The target was the antitoxin Xre/MbcA/ParS-like toxin-binding domain-containing protein of Piscinibacter gummiphilus.

Target sequence: MLAQWSRPIILSKIDDRNERMTMRRRMMREIADLAYQLEADRLKAKRWLAGRQLPDFGHRTIVEVVCEGDGEQVLRQLEKHQRLI

Starting nanobody, numbered sequentially along the chain: EVQLVESGGGLVEAGGSLRLSCVASGLTFRYYNMAWFRQVPGQEREFVSHISSDGGSTYYADSVKGRFTISRDNAKNAMYLQMNELKPDDTAVYYCAAQLPFDDDVYSEDDYLFWGQGTQVTVSS

Co-folded model of the target and the binder:
Amino acid sequence: MLAQWSRPIILSKIDDRNERMTMRRRMMREIADLAYQLEADRLKAKRWLAGRQLPDFGHRTIVEVVCEGDGEQVLRQLEKHQRLI
Amino acid sequence: EVQLVESGGGLVEAGGSLRLSCVASGLTFRYYNMAWFRQVPGQEREFVSHISSDGGSTYYADSVKGRFTISRDNAKNAMYLQMNELKPDDTAVYYCAAQLPFDDDVYSEDDYLFWGQGTQVTVSS
Repeated sequence: MLAQWSRPIILSKIDDRNERMTMRRRMMREIADLAYQLEADRLKAKRWLAGRQLPDFGHRTIVEVVCEGDGEQVLRQLEKHQRLI
Repeated sequence: EVQLVESGGGLVEAGGSLRLSCVASGLTFRYYNMAWFRQVPGQEREFVSHISSDGGSTYYADSVKGRFTISRDNAKNAMYLQMNELKPDDTAVYYCAAQLPFDDDVYSEDDYLFWGQGTQVTVSS
């Protein structure tokens, strides 16, 4: 009885975490792919992905923004401006 | 600026042990997967070991399984490689490297964005 109640709650929390991780993984990949398309200099693109502190995102880096769940907003700005922000 | 700094290399007799450290700065370390690669002059870099950002998954090259143990301490921004039962074939420059989060390809060096300058490990017979 108690194990049955605990398992659904634990599984639900794991499922929610897995869904968020899957979305963040996809978002990281999409942002990186677009950055490489927009910036022919691979070193410059890598520096942007890992080190650029974005003013409109509280000076967080891309990795921080994506890991904190806000990557879609970055992707939309890249798509809108068609340049690294 | 991101920096990865390896230390702990040196000269050791076969059968001995060394512990390598990699200290990171300029990145939010806990978000990155980390790995060790090694290189003998004139050869391609060879994958050694990988650890996920939370430490929950580890991978090893077959040549080091059972002898090397990777670990990390996210509070110290550090990753480690405990190398036991060292062989002359383990002689190389060892590099730490940082991989974007959520990348599933642990073996390809092309997916690692940041690299240290390397630390020499020499195993004498």

All structures and effects described here were computed, not measured by experiment.

## Candidate 1: position 110

The replacement D110→S changed a binder CDR3 residue that only grazed target K46. Once this variant was considered, binding was expected to stay about level with the starting design, which remained the working design. Serine grazed K46 too, suggesting that the charge had contributed little.

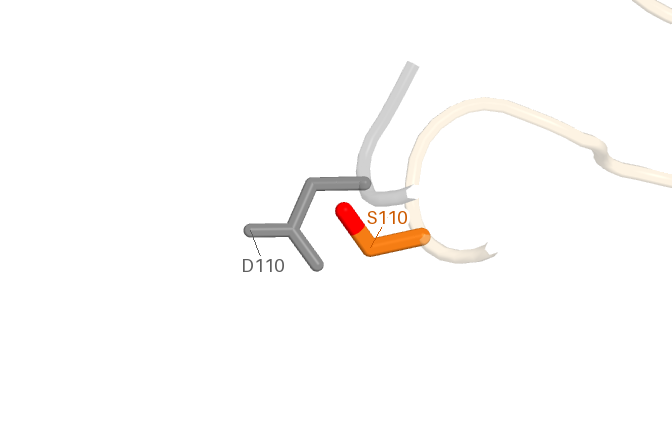
Binder D110→S, with the old side chain gray and the new one orange; target residues, blue in the close-ups, are too distant to appear. Each close-up shows one of several predicted models, with close polar atoms joined by dashes; the text follows the consensus of the predictions, so the two can differ.

## Candidate 2: positions 31, 54, 104 and 113

Y31→R/D54→E/D104→P/L113→I spanned all three binder CDRs. Y31 had rested against target V63, E64 and C67 and hydrogen-bonded to E68. D104 had paired with target R25, L113 had leaned on K46, and D54 had lacked a steady partner. When the set was modeled, the complex was strongly destabilized. No reliable binding arrangement emerged, and no single replacement could be blamed.

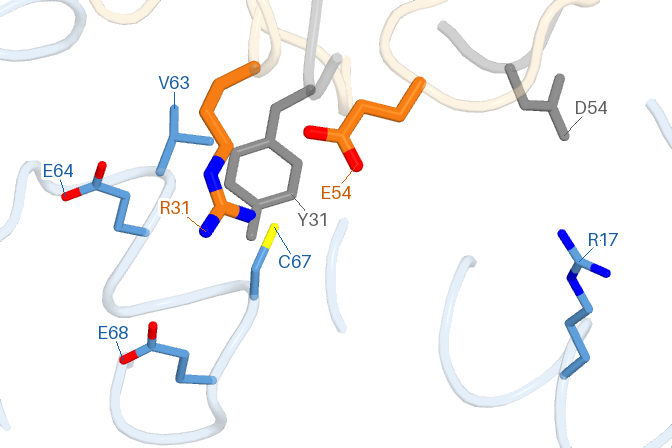
Binder Y31→R/D54→E, with target R17, V63, E64, C67 and E68.

## Candidate 3: positions 31 and 101

Y31→S/P101→E altered binder residues in CDR1 and CDR3 that both covered target V63 and C67. The pair amounted to a large downgrade in predicted binding. The binder could not be placed with confidence, perhaps because a small hydroxyl and a carboxylate were poor substitutes for rings on a nonpolar patch.

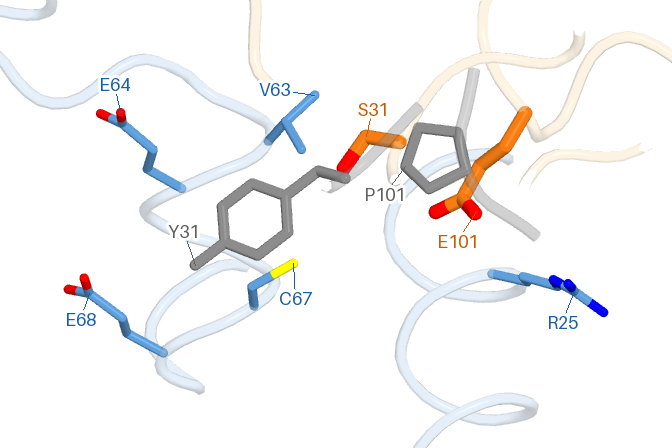
Binder Y31→S/P101→E, with target R25, V63, E64, C67 and E68.

## Candidate 4: positions 102, 104, 110 and 113

F102→L/D104→A/D110→S/L113→V lay within binder CDR3. F102 had contacted target M21, R24, R25, M28 and C67, D104 had paired with R25, and D110 and L113 had lain by K46. With this variant, binding was expected to increase, and it became the working design.

Binder L102 kept only target M28, and A104 had no steady partner. However, S110 formed a backbone hydrogen bond with target K46, and V113 reached both K46 and R47. Binder Y31 traded packing on target V63 for E68, while Y32 gained A50. Better seating around target K46–A50 may have outweighed the losses, though no replacement could be credited alone.

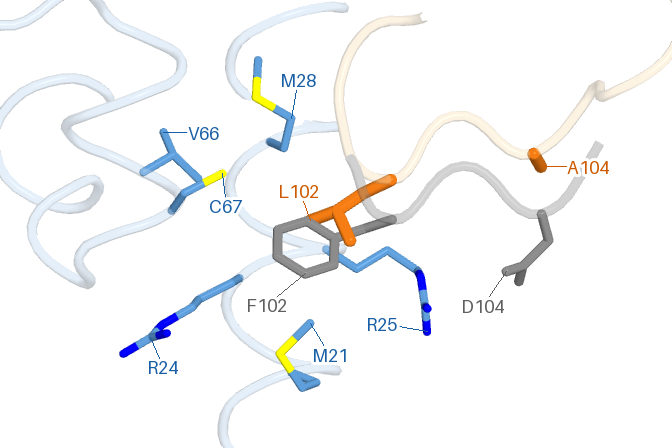
Binder F102→L/D104→A, with target M21, R24, R25, M28, V66 and C67.

## Candidate 5: position 113

V113→E put an acid where the binder's valine had nestled against target K46 and R47. In the model, the complex was strongly destabilized. Glutamate did form a salt bridge with K46, along with packing on L43 and a backbone hydrogen bond to R47. But the binder shifted, and although its D103 gained target R29, its Y31 lost E64 and E68. The new ion pairs apparently did not repay that disruption.

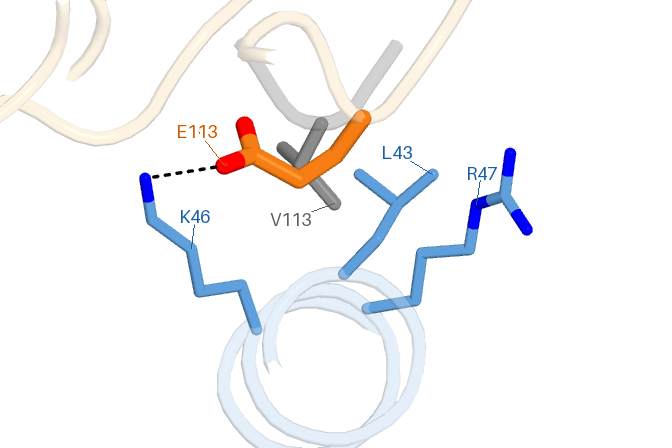
Binder V113→E, with target L43, K46 and R47.

## Candidate 6: positions 102 and 113

L102→F/V113→D restored the binder's ring at a position touching target M28 and placed a shorter acid beside target K46 and R47. This was a large predicted downgrade, with no dependable placement of the binder. Given the glutamate result, negative charge at 113 was the likelier cause.

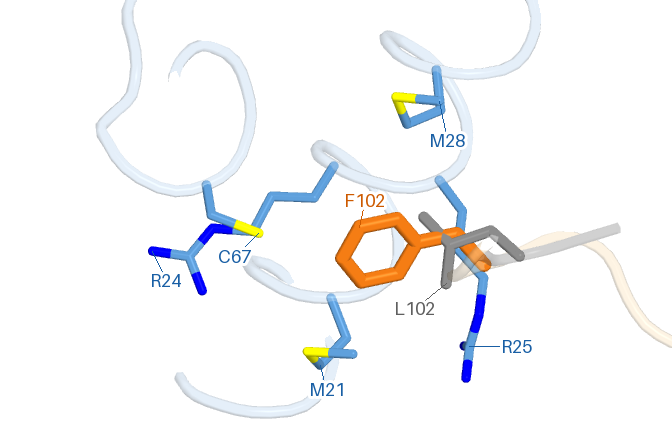
Binder L102→F, with target M21, R24, R25, M28 and C67.

## Candidate 7: positions 101 and 110

P101→V/S110→A changed the binder's proline on target V63 and C67 and the serine that made a backbone hydrogen bond with target K46. Binding was expected to fall far below that of the working design. No credible complex emerged. Since valine is also nonpolar, the loss of proline's backbone constraint may have mattered, although the serine replacement was not tested separately.

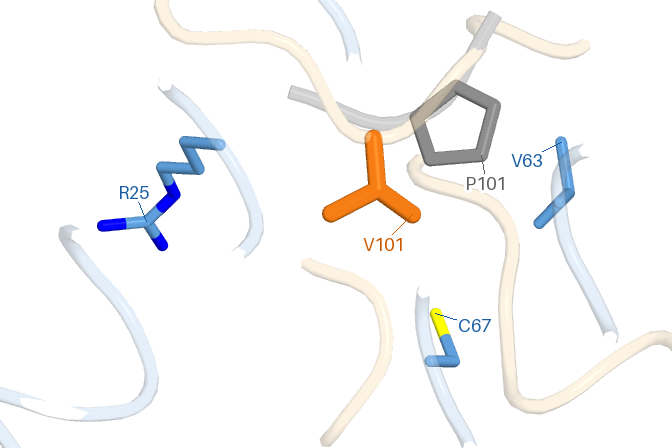
Binder P101→V, with target R25, V63 and C67.

## Candidate 8: positions 100 and 102

L100→A/L102→F changed the binder's CDR3 leucines that touched target K46 and M28, respectively. When the pair was modeled, the complex was destabilized. F102 reached target R25 as well as M28, but A100 merely brushed V63. The binder shifted, its Y32 losing target A50 and its P101 losing C67. Alanine was probably too small to support the loop.

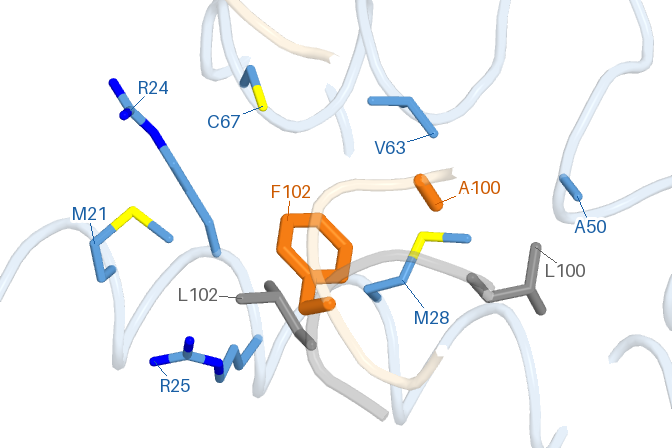
Binder L100→A/L102→F, with target M21, R24, R25, M28, A50, V63 and C67.

## Candidate 9: positions 32 and 102

Y32→F/L102→I removed the hydroxyl from a binder CDR1 ring lying on target A50 and V63, and reshaped the side chain on target M28. Predicted binding was downgraded. I102 kept M28, but F32 held only A50. Binder L100 gained target L49 and A50, whereas Y31 lost E68 and P101 lost C67. Even these conservative changes seemed to unsettle neighboring contacts.

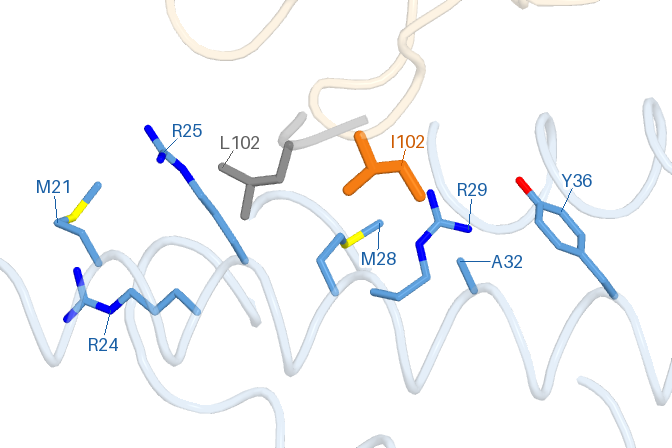
Binder L102→I, with target M21, R24, R25, M28, R29, A32 and Y36.

## Candidate 10: positions 100 and 104

L100→I/A104→D changed the binder's leucine on target K46 and returned an acid to a position without a steady partner. Binding was expected to increase, and this candidate became the working design. I100 contacted target M28, K46, L49, A50 and V63, while D104 stayed unpaired. Isoleucine's fit in this largely nonpolar site was the likelier explanation, despite binder P101 losing target C67 and S110 losing its hydrogen bond.

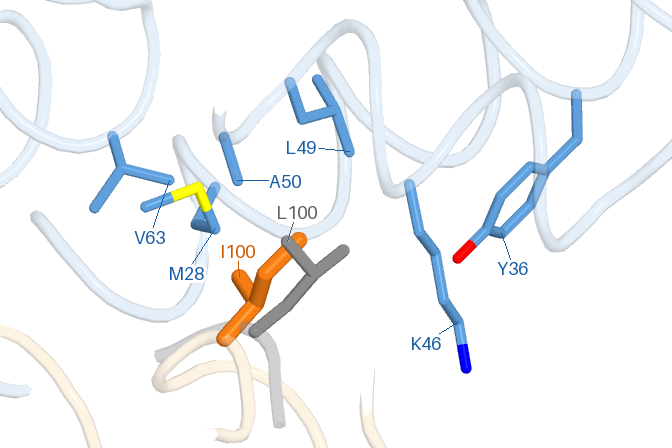
Binder L100→I, with target M28, Y36, K46, L49, A50 and V63.

## Candidate 11: position 27

L27→F enlarged a binder CDR1 residue that had no consistent contact with the target. The modeled complex was stabilized, and the replacement was carried forward. Phenylalanine made no consistent contact either, so the interface did not explain the gain. It may have supported CDR1 from within.

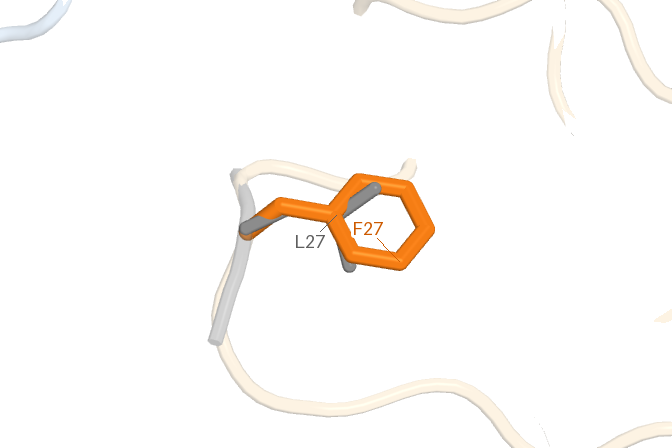
Binder L27→F, with no target residue near enough to be drawn.

## Candidate 12: positions 102 and 112

L102→F/Y112→F changed the binder's leucine, by then lying on target M28, R29 and A32, and a CDR3 tyrosine that skimmed target L43. The pair was an upgrade to predicted binding and entered the working design.

Binder F102 spread across target M21, R24, R25 and M28, while F112 still only skimmed L43. Binder P101 regained target V63 and C67, and D103 paired with K46, although I100 gave up M28, K46 and L49. The ring at 102 plausibly suited the methionines and the arginines' aliphatic stems. Its presence in candidates 6 and 8 suggested that any benefit depended on the surrounding residues.

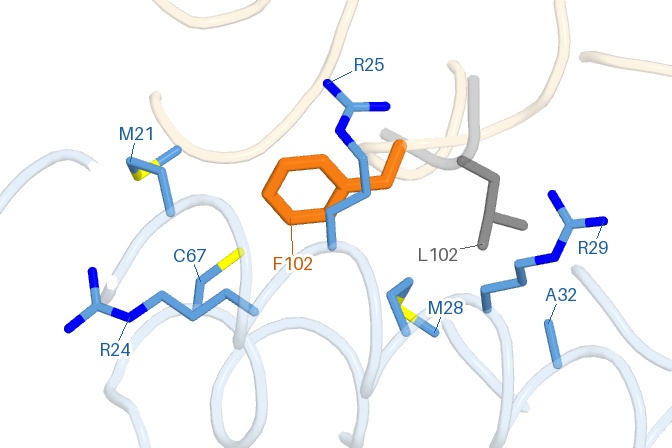
Binder L102→F, with target M21, R24, R25, M28, R29, A32 and C67.

## Candidate 13: positions 32, 101, 102 and 111

In Y32→F/P101→L/F102→G/D111→N, binder Y32 had covered target A50 and V63 and hydrogen-bonded to the A50 backbone. P101 had covered target V63 and C67, F102 had occupied the methionine patch, and D111 had paired with K46. Binding was expected to decrease.

Binder F32 kept its packing but not its hydrogen bond, and L101 moved to target M21 and M28. G102 offered only a backbone hydrogen bond with target R29, and N111 a hydrogen bond in place of the salt bridge. Leucine perhaps filled in only partly for the missing ring.

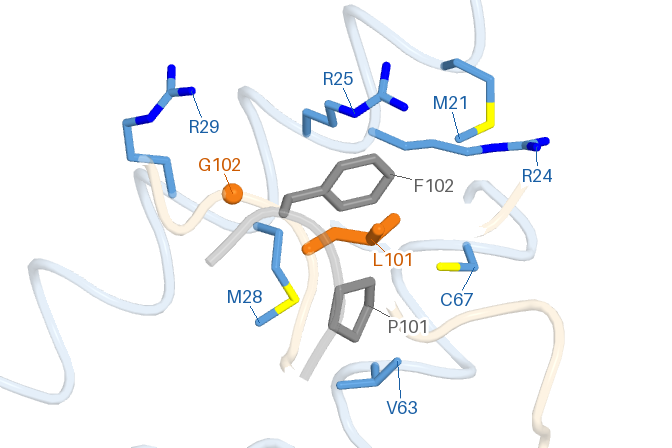
Binder P101→L/F102→G, with target M21, R24, R25, M28, R29, V63 and C67.

## Candidate 14: positions 110 and 112

S110→G/F112→D changed peripheral binder residues, both close to target L43 and the serine also close to K46. When they were modeled, the complex was strongly destabilized. The binder adopted a different orientation, with both new residues just brushing K46. Such light contacts did not explain the loss; the ring or the serine may have helped shape CDR3.

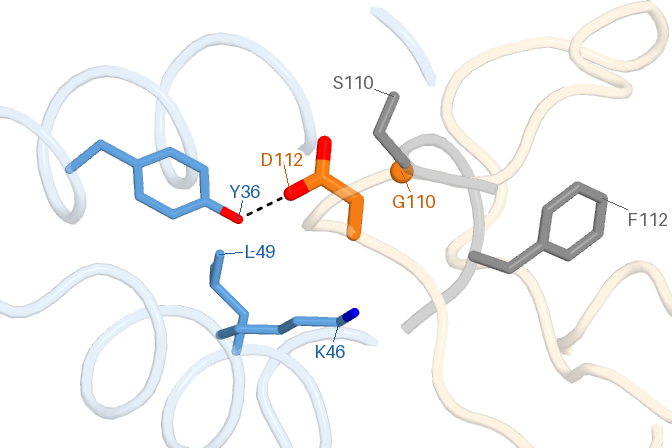
Binder S110→G/F112→D, with the old binder laid onto the new pose and target Y36, K46 and L49 drawn.

## Candidate 15: positions 31, 104, 110 and 114

Y31→K/D104→P/S110→G/F114→W changed the binder's tyrosine on target E64, C67 and E68, and its phenylalanine on target A50. D104 had lightly touched target R29, and S110 had grazed L43 and K46. The set was a large downgrade in predicted binding.

The binder shifted. Its P104 engaged target R29, D105 reached Y36 and R42, and W114 kept A50, but K31 retained only C67. Lysine formed no salt bridge with the nearby glutamates, so losing the tyrosine was a plausible contributor.

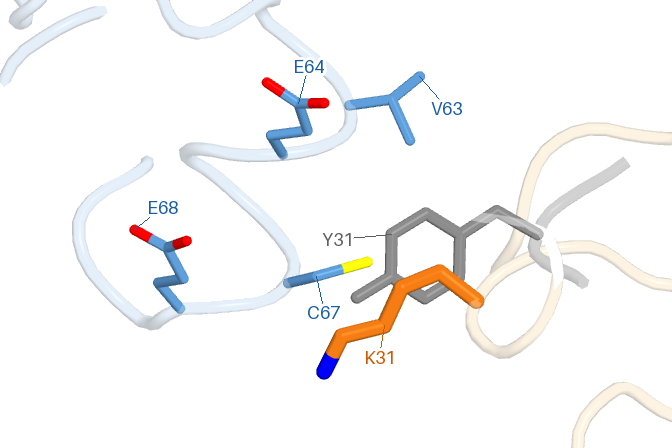
Binder Y31→K, with target V63, E64, C67 and E68.

## Candidate 16: positions 31 and 103

Y31→R/D103→Y exchanged the same binder tyrosine, hydrogen-bonded to target E68, and the CDR3 aspartate paired with target K46. Binding was expected to decrease sharply, and no trustworthy arrangement was found. Either loss could have been responsible, though every candidate lacking Y31 had fared similarly.

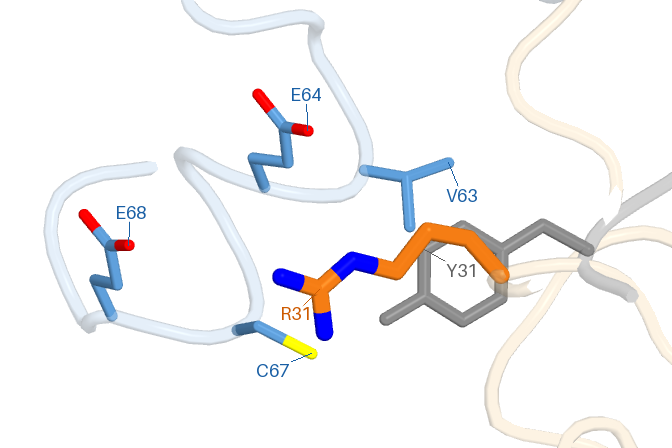
Binder Y31→R, with target V63, E64, C67 and E68.

## Candidate 17: positions 101 and 113

P101→G/V113→A trimmed the binder's proline on target V63 and C67 and its valine on target K46, R47 and A50. The modeled complex was destabilized. G101 scarcely reached target M28 and V63, and A113 kept only A50. The binder shifted, its D54 gaining a salt bridge with target R17 while D103 lost the one with K46. Reduced packing and a looser loop were the likely causes.

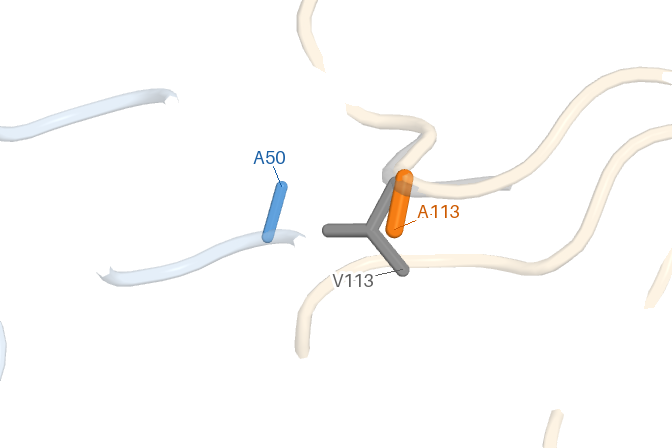
Binder V113→A, with the old binder laid onto the new pose and target A50 drawn.

## What the predictions favored

Candidate 12 was the best design overall, with a confidently modeled interface and predicted binding far better than at the start. It carried L27→F/L100→I/D110→S/Y112→F/L113→V, with F102 and D104 restored.

Final sequence: EVQLVESGGGLVEAGGSLRLSCVASGFTFRYYNMAWFRQVPGQEREFVSHISSDGGSTYYADSVKGRFTISRDNAKNAMYLQMNELKPDDTAVYYCAAQIPFDDDVYSESDFVFWGQGTQVTVSS

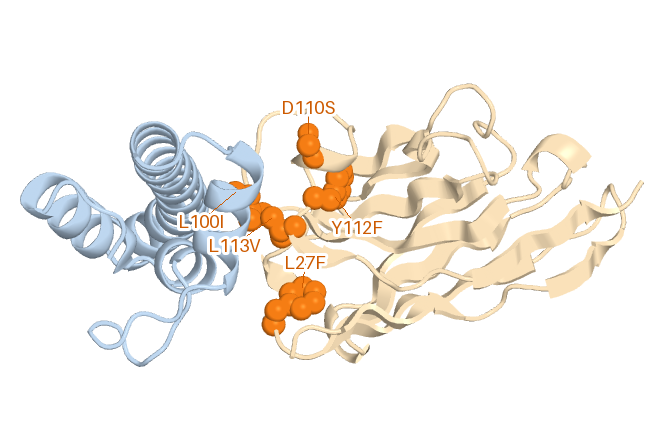
The final complex, with the target pale blue, the binder pale orange and side chains that differ from the start as orange spheres.

The predictions favored nonpolar side chains fitted against the target's helices, with polar contacts alongside. In binder CDR1, this meant tyrosine at 31 on target E64, C67 and E68, and at 32 on A50 and V63, each supplying both a ring and a hydrogen bond. Binder T28 added a hydrogen bond to target E64, and phenylalanine was preferred at 27 despite lacking steady contact.

In binder CDR3, they favored isoleucine at 100 and proline at 101 over target V63, and phenylalanine at 102 across M21, R24, R25 and M28. Binder V113 and F114 provided nonpolar cover for target A50, while D103 and D111 supplied acids for K46.

The clearest thing to avoid was an acid at binder position 113, despite the basic target residues nearby. Replacing binder Y31, Y32 or P101, shrinking residue 100, or removing the ring at 112 was also disfavored, though each was tried only alongside other replacements. New salt bridges did not improve predicted binding when they came with a shift away from established contacts.